Point mutants of a minibinder against dTDP-4-dehydrorhamnose 3,5-epimerase

The starting design was a 63-residue minibinder that laid two helices across the strands and neighbouring loops of its target, bacterial dTDP-4-dehydrorhamnose 3,5-epimerase.

Starting binder: GIEFELDPDASPEEQRISAMNQAANALAKNGKLDALEENLELFSRVGKGEEPIESLAEFVRSQ

Target: MEDISLTNLKIIKHPKGNIYHALKKGDRDFVGFGEAYFSTINKNEIKGWKKHLKMKMNIIVPVGEVSFVLFDDRRNSKSVNNFFSITLSPFNYLRLTIPPGIWCAFKGHNDNLNMILNIADMEHHPDEIIRANINDIYFEWESL

Predicted starting complex, target first:
């Protein structure tokens, strides 16, 4: 999917507690810092669809397991009308970078905690966010 | 130090997640994202209800 990136991250093992790499100022994907926050999702629940019109979002899943589904309806994109899906966890520890204009929804898989760390290049503003119901964009969630 | 703004009508789980978000945002705004990375397991324990919210507040104050 055009302008989406996946960056391999490290978990540094330590007896007193592991270090979960996330984002550095020197990373190519870093364009600024606006806020950092956690989202959670219960097993088999689905959240979305949400599209940011200005925000660039960096996403990691340090606890649990979460599937992300991206839909591109940007008219000048080489990947217009395509879906992309990826499942993130400590066992597939990547930073997913989502450009503005991409629909995002996600599904939780762990019975306990599914914890998503979001690191964005700007603070959230309602005026740059649009939403759709899960059924407004068809995706076969049972396949995840 | 940080003092969390918690909704007393929210569930205990919602209060824990709210505290985690306020802590993460405070660290990031003060250029302490490294402290978040190095202590993510504390955040996880708070999110699971295995660690009291006050532990996050003490941690952020120490940064």
């Amino acid at each position: 999917m055009e302008d989406i990136s996946l960056t391999n991250l490290k978990i540094i093992k330590h007896p007193k507690g592991n270090i979960y790499h996330a984002l550095k100022k020197g990373d190519r994907d870093f364009v600024g810092f606006g806020e950092a926050y956690f989202s959670t999702i219960n097993k088999n629940e689905i959240k979305g669809w949400k599209k940011h019109l200005k925000m660039k979002m960096n996403i990691i899943v340090p606890v649990g397991e979460v599937s992300f589904v991206l839909f591109d309806d940007r008219r000048n994109s080489k990947s217009v009308n395509n879906f992309f899906s990826i499942t993130l966890s400590p066992f597939n520890y990547l930073r997913l970078t989502i450009p503005p204009g991409i629909w995002c929804a996600f599904k939780g898989h762990n019975d306990n905690l599914n914890m998503i760390l979001n690191i964005a290049d700007m603070e959230h503003h309602p005026d740059e966010i649009i939403r759709a119901n899960i059924n407004d964009i068809y995706f076969e969630w049972e396949s995840l | 130090g940080i003092e969390f703004e918690l909704d007393p009508d929210a569930s205990p789980e919602e209060q824990r997640i709210s505290a985690m978000n306020q802590a993460a945002n405070a660290l990031a705004k003060n250029g302490k994202l490294d402290a978040l990375e190095e202590n993510l397991e504390l955040f996880s324990r708070v999110g699971k209800g295995e660690e009291p919210i006050e532990s996050l507040a003490e941690f952020v104050r120490s940064q």

Target F38 sat at the centre of the interface, surrounded by binder M20, N21 and A24 from helix 1 and L36, L40 and F43 from helix 2. Binder N21, E37 and E41 made hydrogen bonds to the target backbone. All structures were computed, and every gain, loss or neutral effect below is an estimate rather than a measurement. Each mutant was made from, and compared with, the best design at that point, called the parent.

1. With K29->M, predicted binding dropped. In the parent, K29 on helix 1 formed a salt bridge with target E123. Methionine has similar length but no charge, so losing that pairing may have been the cost, although the mutant could not be placed reliably on the target.

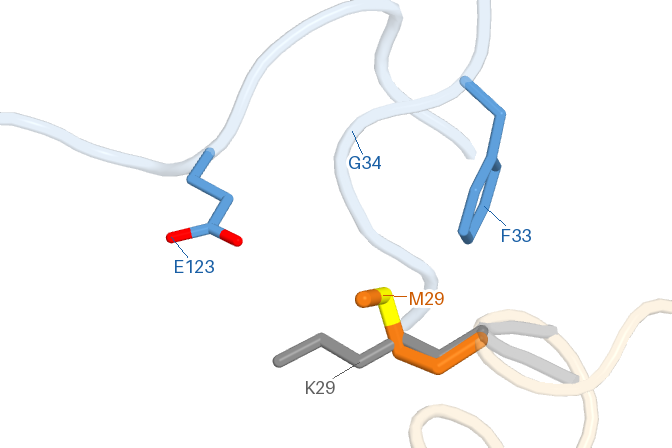
K29->M overlaid on the parent's pose, with the old side chain gray, the new one orange, and target F33, G34 and E123 blue. Dashes in these pictures mark polar contacts in a single prediction; a bond that most other predictions lack is treated as absent in the text.

2. Engineering in E37->Y made the binder a looser partner in the prediction. E37 on helix 2 had lain against target Y20, H21 and A22 and hydrogen-bonded to the backbone of A22 and L23. Tyrosine probably could not reproduce the carboxylate's bonds, but no dependable pose emerged to show what it did instead.

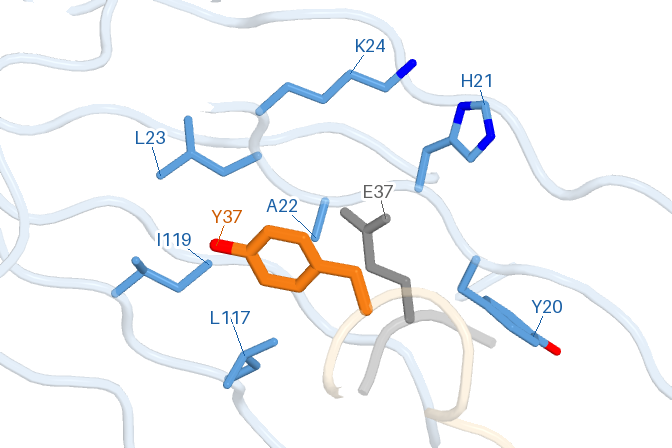
E37->Y beside the target stretch from Y20 to K24.

3. The A24->Y mutant, modelled with the target, was seemingly a weaker binder. The methyl group of A24 on helix 1 had rested on target F38. The mutant's placement was uncertain, but a phenol ring was plausibly too large for a position so close to the target's strands.

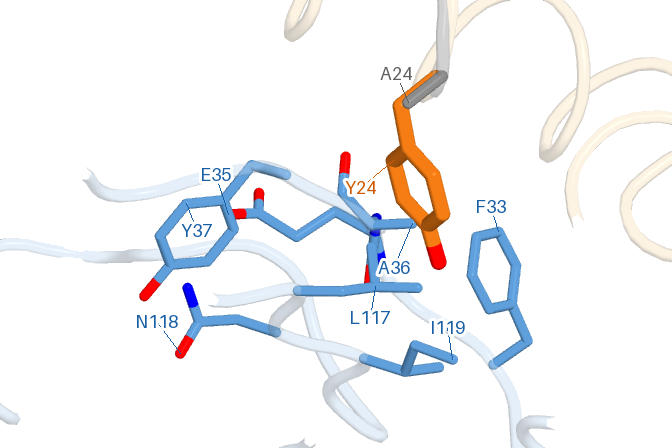
A24->Y superimposed on the parent's pose, near target A36, Y37 and I119.

4. Computed binding fell with M20->F. In the parent, M20 on helix 1 fitted against target F38 and M115, whereas the mutant had no convincing binding mode. A flexible, unbranched methionine may follow this surface in a way that a rigid ring cannot.

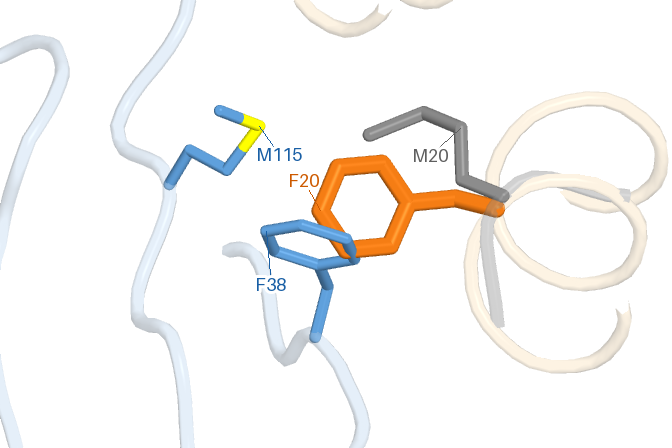
M20->F laid onto the parent's pose, with target F38 and M115.

5. Introducing A24->V gave the target a looser predicted partner. Valine added only two methyl groups where binder A24 met target F38, yet the complex could no longer be modelled with confidence. The contacts did not explain why this parent took so modest a change badly.

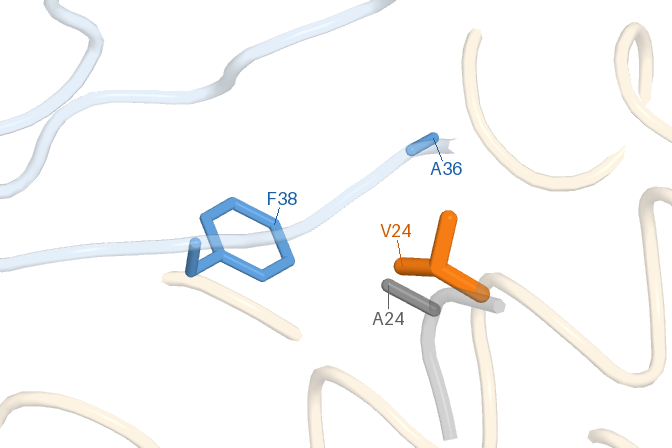
A24->V next to target A36 and F38.

6. The A28->V mutant appeared to be a stronger binder in the model. A28 on helix 1 had touched only target F33, while valine reached both F33 and A36. Elsewhere, binder N25 gained a hydrogen bond to the backbone of target A36, and binder L33 met target F33. The larger nonpolar group probably filled spare room here. This mutant became the parent.

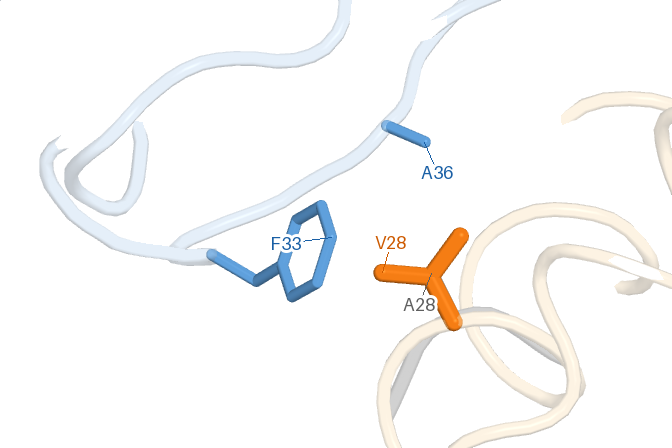
A28->V with target F33 and A36.

7. Given S44->I, predicted binding rose sharply. S44 on helix 2 had only grazed target V63, L113 and M115, whereas isoleucine settled against Y20, P62 and V63. Covering this hydrophobic patch with a nonpolar side chain apparently outweighed losses elsewhere, including the backbone hydrogen bond between binder E37 and target Y20. The mutation was carried forward with A28->V.

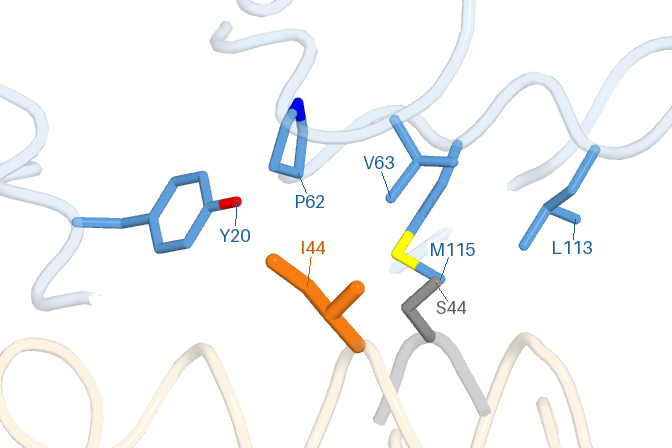
S44->I among target Y20, P62, V63, L113 and M115.

8. With D34->A built in, the binder was an essentially unchanged partner in the prediction. D34 on helix 2 had only brushed target K24, and alanine made no consistent contact. The acidic group seemed to contribute little, and the parent was retained.

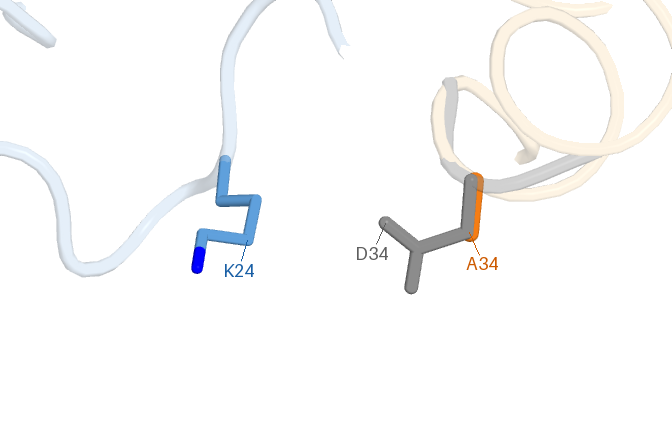
D34->A near target K24.

9. Modelled in the complex, the I44->W mutant looked a far weaker binder. Tryptophan kept isoleucine's contacts with target Y20, P62 and V63 and added M115. Although some other contacts formed, binder I17, L40 and K48 lost their packing against target T40, L117 and V63, respectively. The bulky ring may have shifted how both helices sat, and I44 was kept.

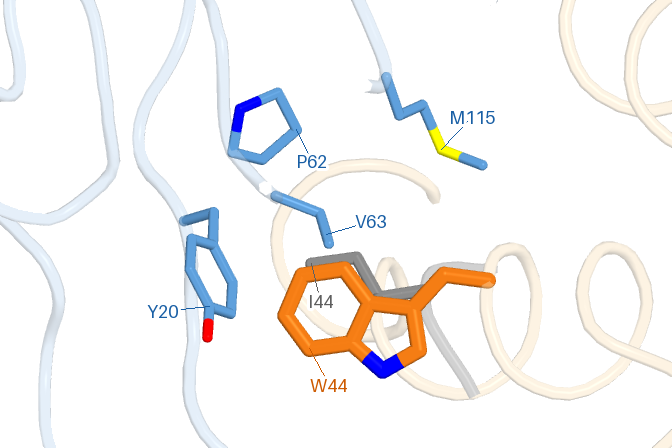
I44->W against target Y20, P62, V63 and M115.

10. When M20->F was repeated on the parent carrying V28 and I44, predicted binding dropped steeply. Methionine had still been lying against target F38 and M115, and phenylalanine again left the pose unresolved. Better packing elsewhere evidently did not make a ring acceptable here.

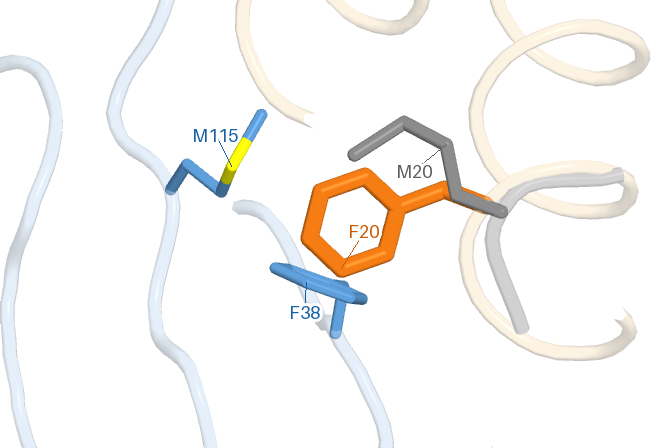
M20->F overlaid on the parent's pose, beside target F38 and M115.

11. Putting F43->I into the binder made it a much looser computed partner. Both side chains reached target F38 from helix 2, but binder I17 lost target T40 while other helix 1 residues picked up contacts. These shifts did not readily explain so large a loss. A flat aromatic face may suit F38 better than a branched aliphatic group.

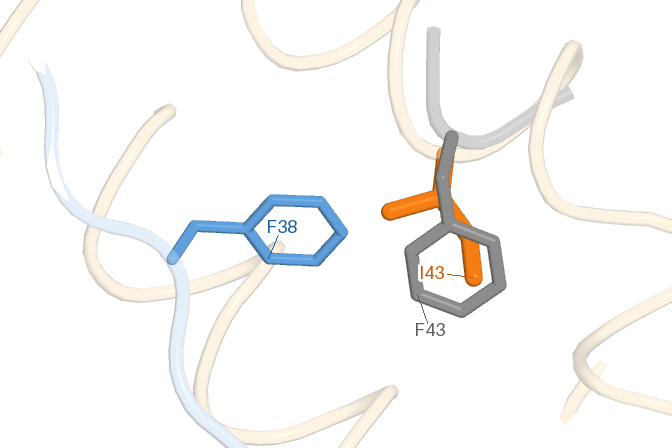
F43->I beside target F38.

12. The A24->Y mutant, remade on the current parent, was modelled as a far weaker binder. Binder A24 now made only glancing contact with target A36 and F38, yet tyrosine again yielded no trustworthy pose. Any gap beside the alanine was presumably too small for a ring.

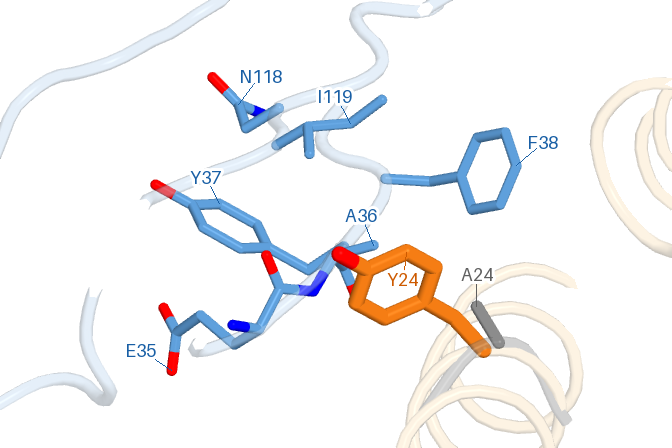
A24->Y superimposed on the parent's pose, near target A36, Y37, F38 and I119.

13. Predicted binding declined with L36->V. In this parent, L36 on helix 2 lightly touched target A36 and F38, and the shorter valine made no lasting contact. Leucine's reach seemed to matter even so, though valine's lower preference for helices could also have contributed.

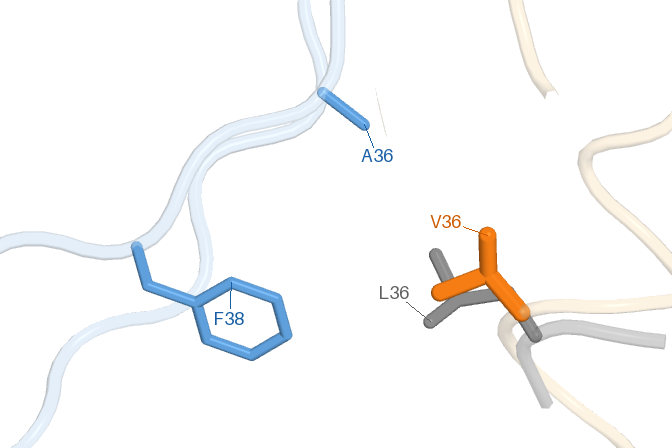
L36->V with target A36 and F38.

14. Once M20->Y was introduced, the binder was expected to be a much looser partner. No reliable arrangement replaced methionine's packing against target F38 and M115. Tyrosine fared like phenylalanine, suggesting that the ring's shape was more of a problem than the hydroxyl.

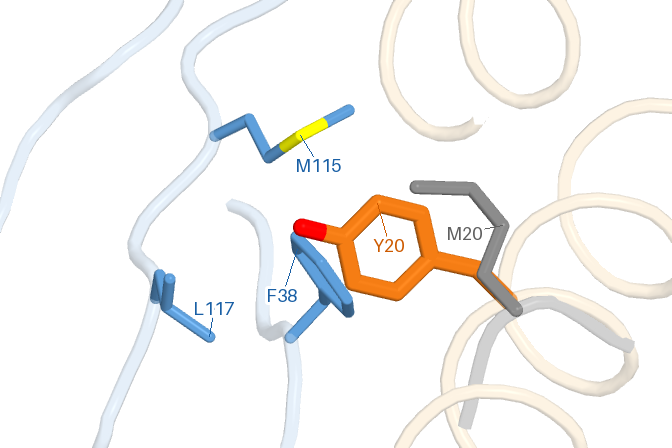
M20->Y laid onto the parent's pose, with target F38, M115 and L117.

15. The L33->V mutant seemed about as good a binder as the parent in the model. L33 on helix 2 had contacted target L23, F33 and I119, and valine kept only F33. The two lost contacts were apparently dispensable, but the mutation was not carried forward.

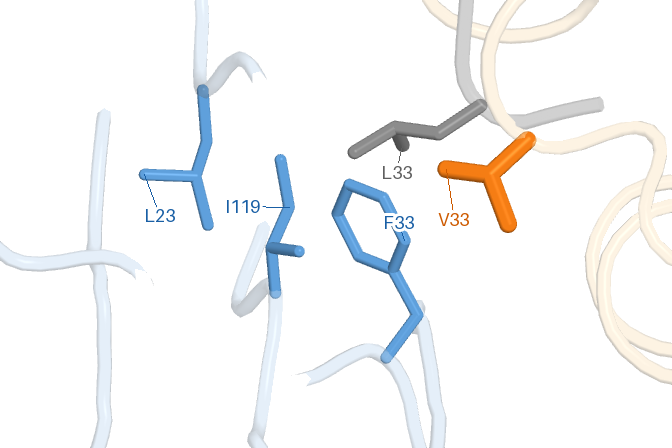
L33->V near target L23, F33 and I119.

16. With L40->F, computed binding dropped. L40 on helix 2 had nestled against target Y20, F38 and L117, and phenylalanine also reached P62. Despite some gains elsewhere, binder I44 lost target P62 and binder K48 lost target V63. The ring may have competed for a surface that I44 already covered well.

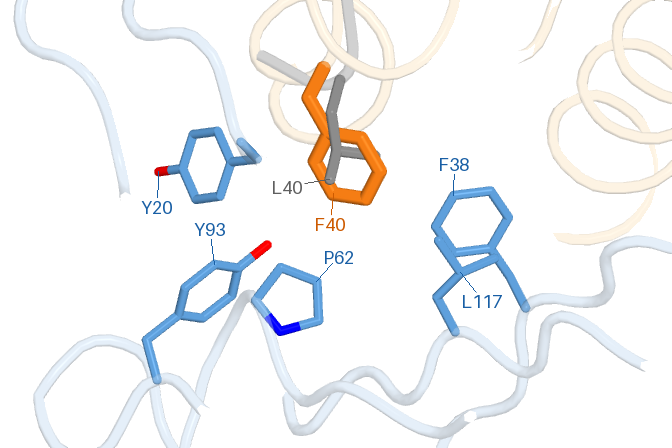
L40->F among target Y20, F38, P62, Y93 and L117.

17. Engineering in F43->L left the target with a far looser predicted partner. Leucine still touched target F38, so the contacts alone gave no explanation. Together with the isoleucine mutant, this suggested that binder position 43 needed the size or aromatic character of phenylalanine.

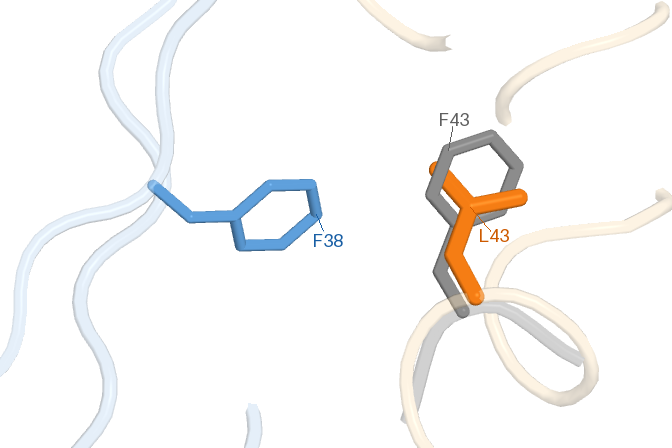
F43->L next to target F38.

18. The A24->V mutant, modelled this time with V28 and I44 present, was seemingly a stronger binder. Valine packed against target A36 and F38, which alanine had only skimmed, and binder L36 gained contact with target L117. The same mutation had hurt the starting design, so the intervening changes may have reseated helix 1 enough to leave room for it. This mutant became the parent.

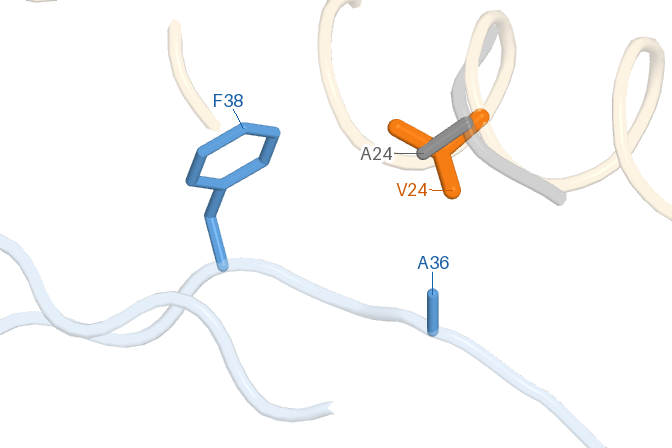
A24->V beside target A36 and F38.

19. Given E37->W, predicted binding rose. Glutamate had contacted target H21, A22 and K24 and hydrogen-bonded to the A22 backbone, whereas tryptophan lay against A22 and I119. Binder I17 also gained target F38, and binder I44 traded target V63 for M115. Nonpolar burial may have repaid the lost hydrogen bond. Tyrosine had done poorly here in the starting design, and either the different ring or the different parent could account for the contrast. The mutation was kept.

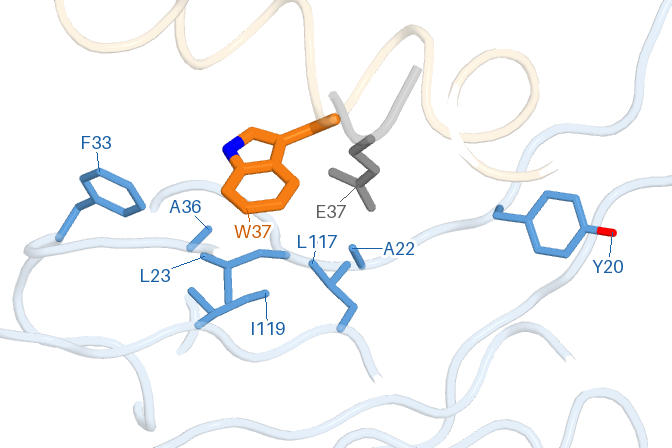
E37->W with target Y20, A22, L23 and I119.

The best design combined A24->V, A28->V, E37->W and S44->I, and was predicted to bind far better than the starting design.

Final binder: GIEFELDPDASPEEQRISAMNQAVNALVKNGKLDALWENLELFIRVGKGEEPIESLAEFVRSQ

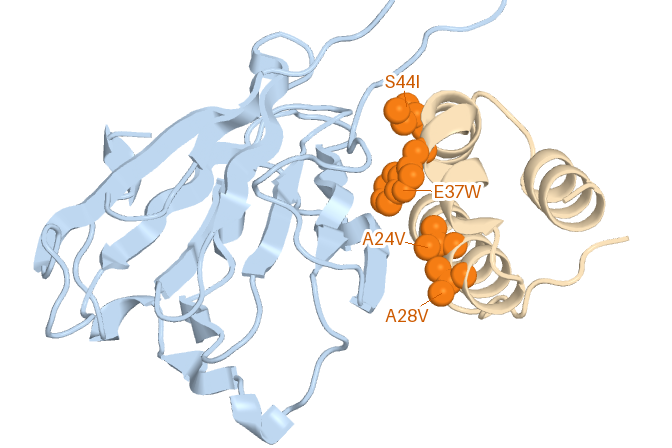
The final complex, with the target pale blue, the binder pale orange and the side chains that differ from the start as orange spheres.

Overall, the predictions favored a closely fitted, mostly hydrophobic surface built around target F38. On the binder, that meant a flexible methionine at 20, phenylalanine at 43, and leucines at 36 and 40. Isoleucine at 44, facing target Y20 and P62, gave the largest single predicted gain. Valines suited binder positions 28 and 24, opposite target F33, A36 and F38, although V24 helped only once V28 and I44 were present. Tryptophan at 37 was favored in the one background where it was tried. Binder N21 and E41 hydrogen-bonded to the target backbone in both the starting and final designs, but neither was varied.

The predictions argued against aromatic rings at binder positions 20, 24, 40 and 44, aliphatic replacements for F43, shortening L36, and swapping the charged K29 for methionine. Positions 33 and 34 tolerated smaller side chains. Added bulk tended to help where a small residue faced a nonpolar patch it could not cover, and tended to hurt where it cost other residues their contacts.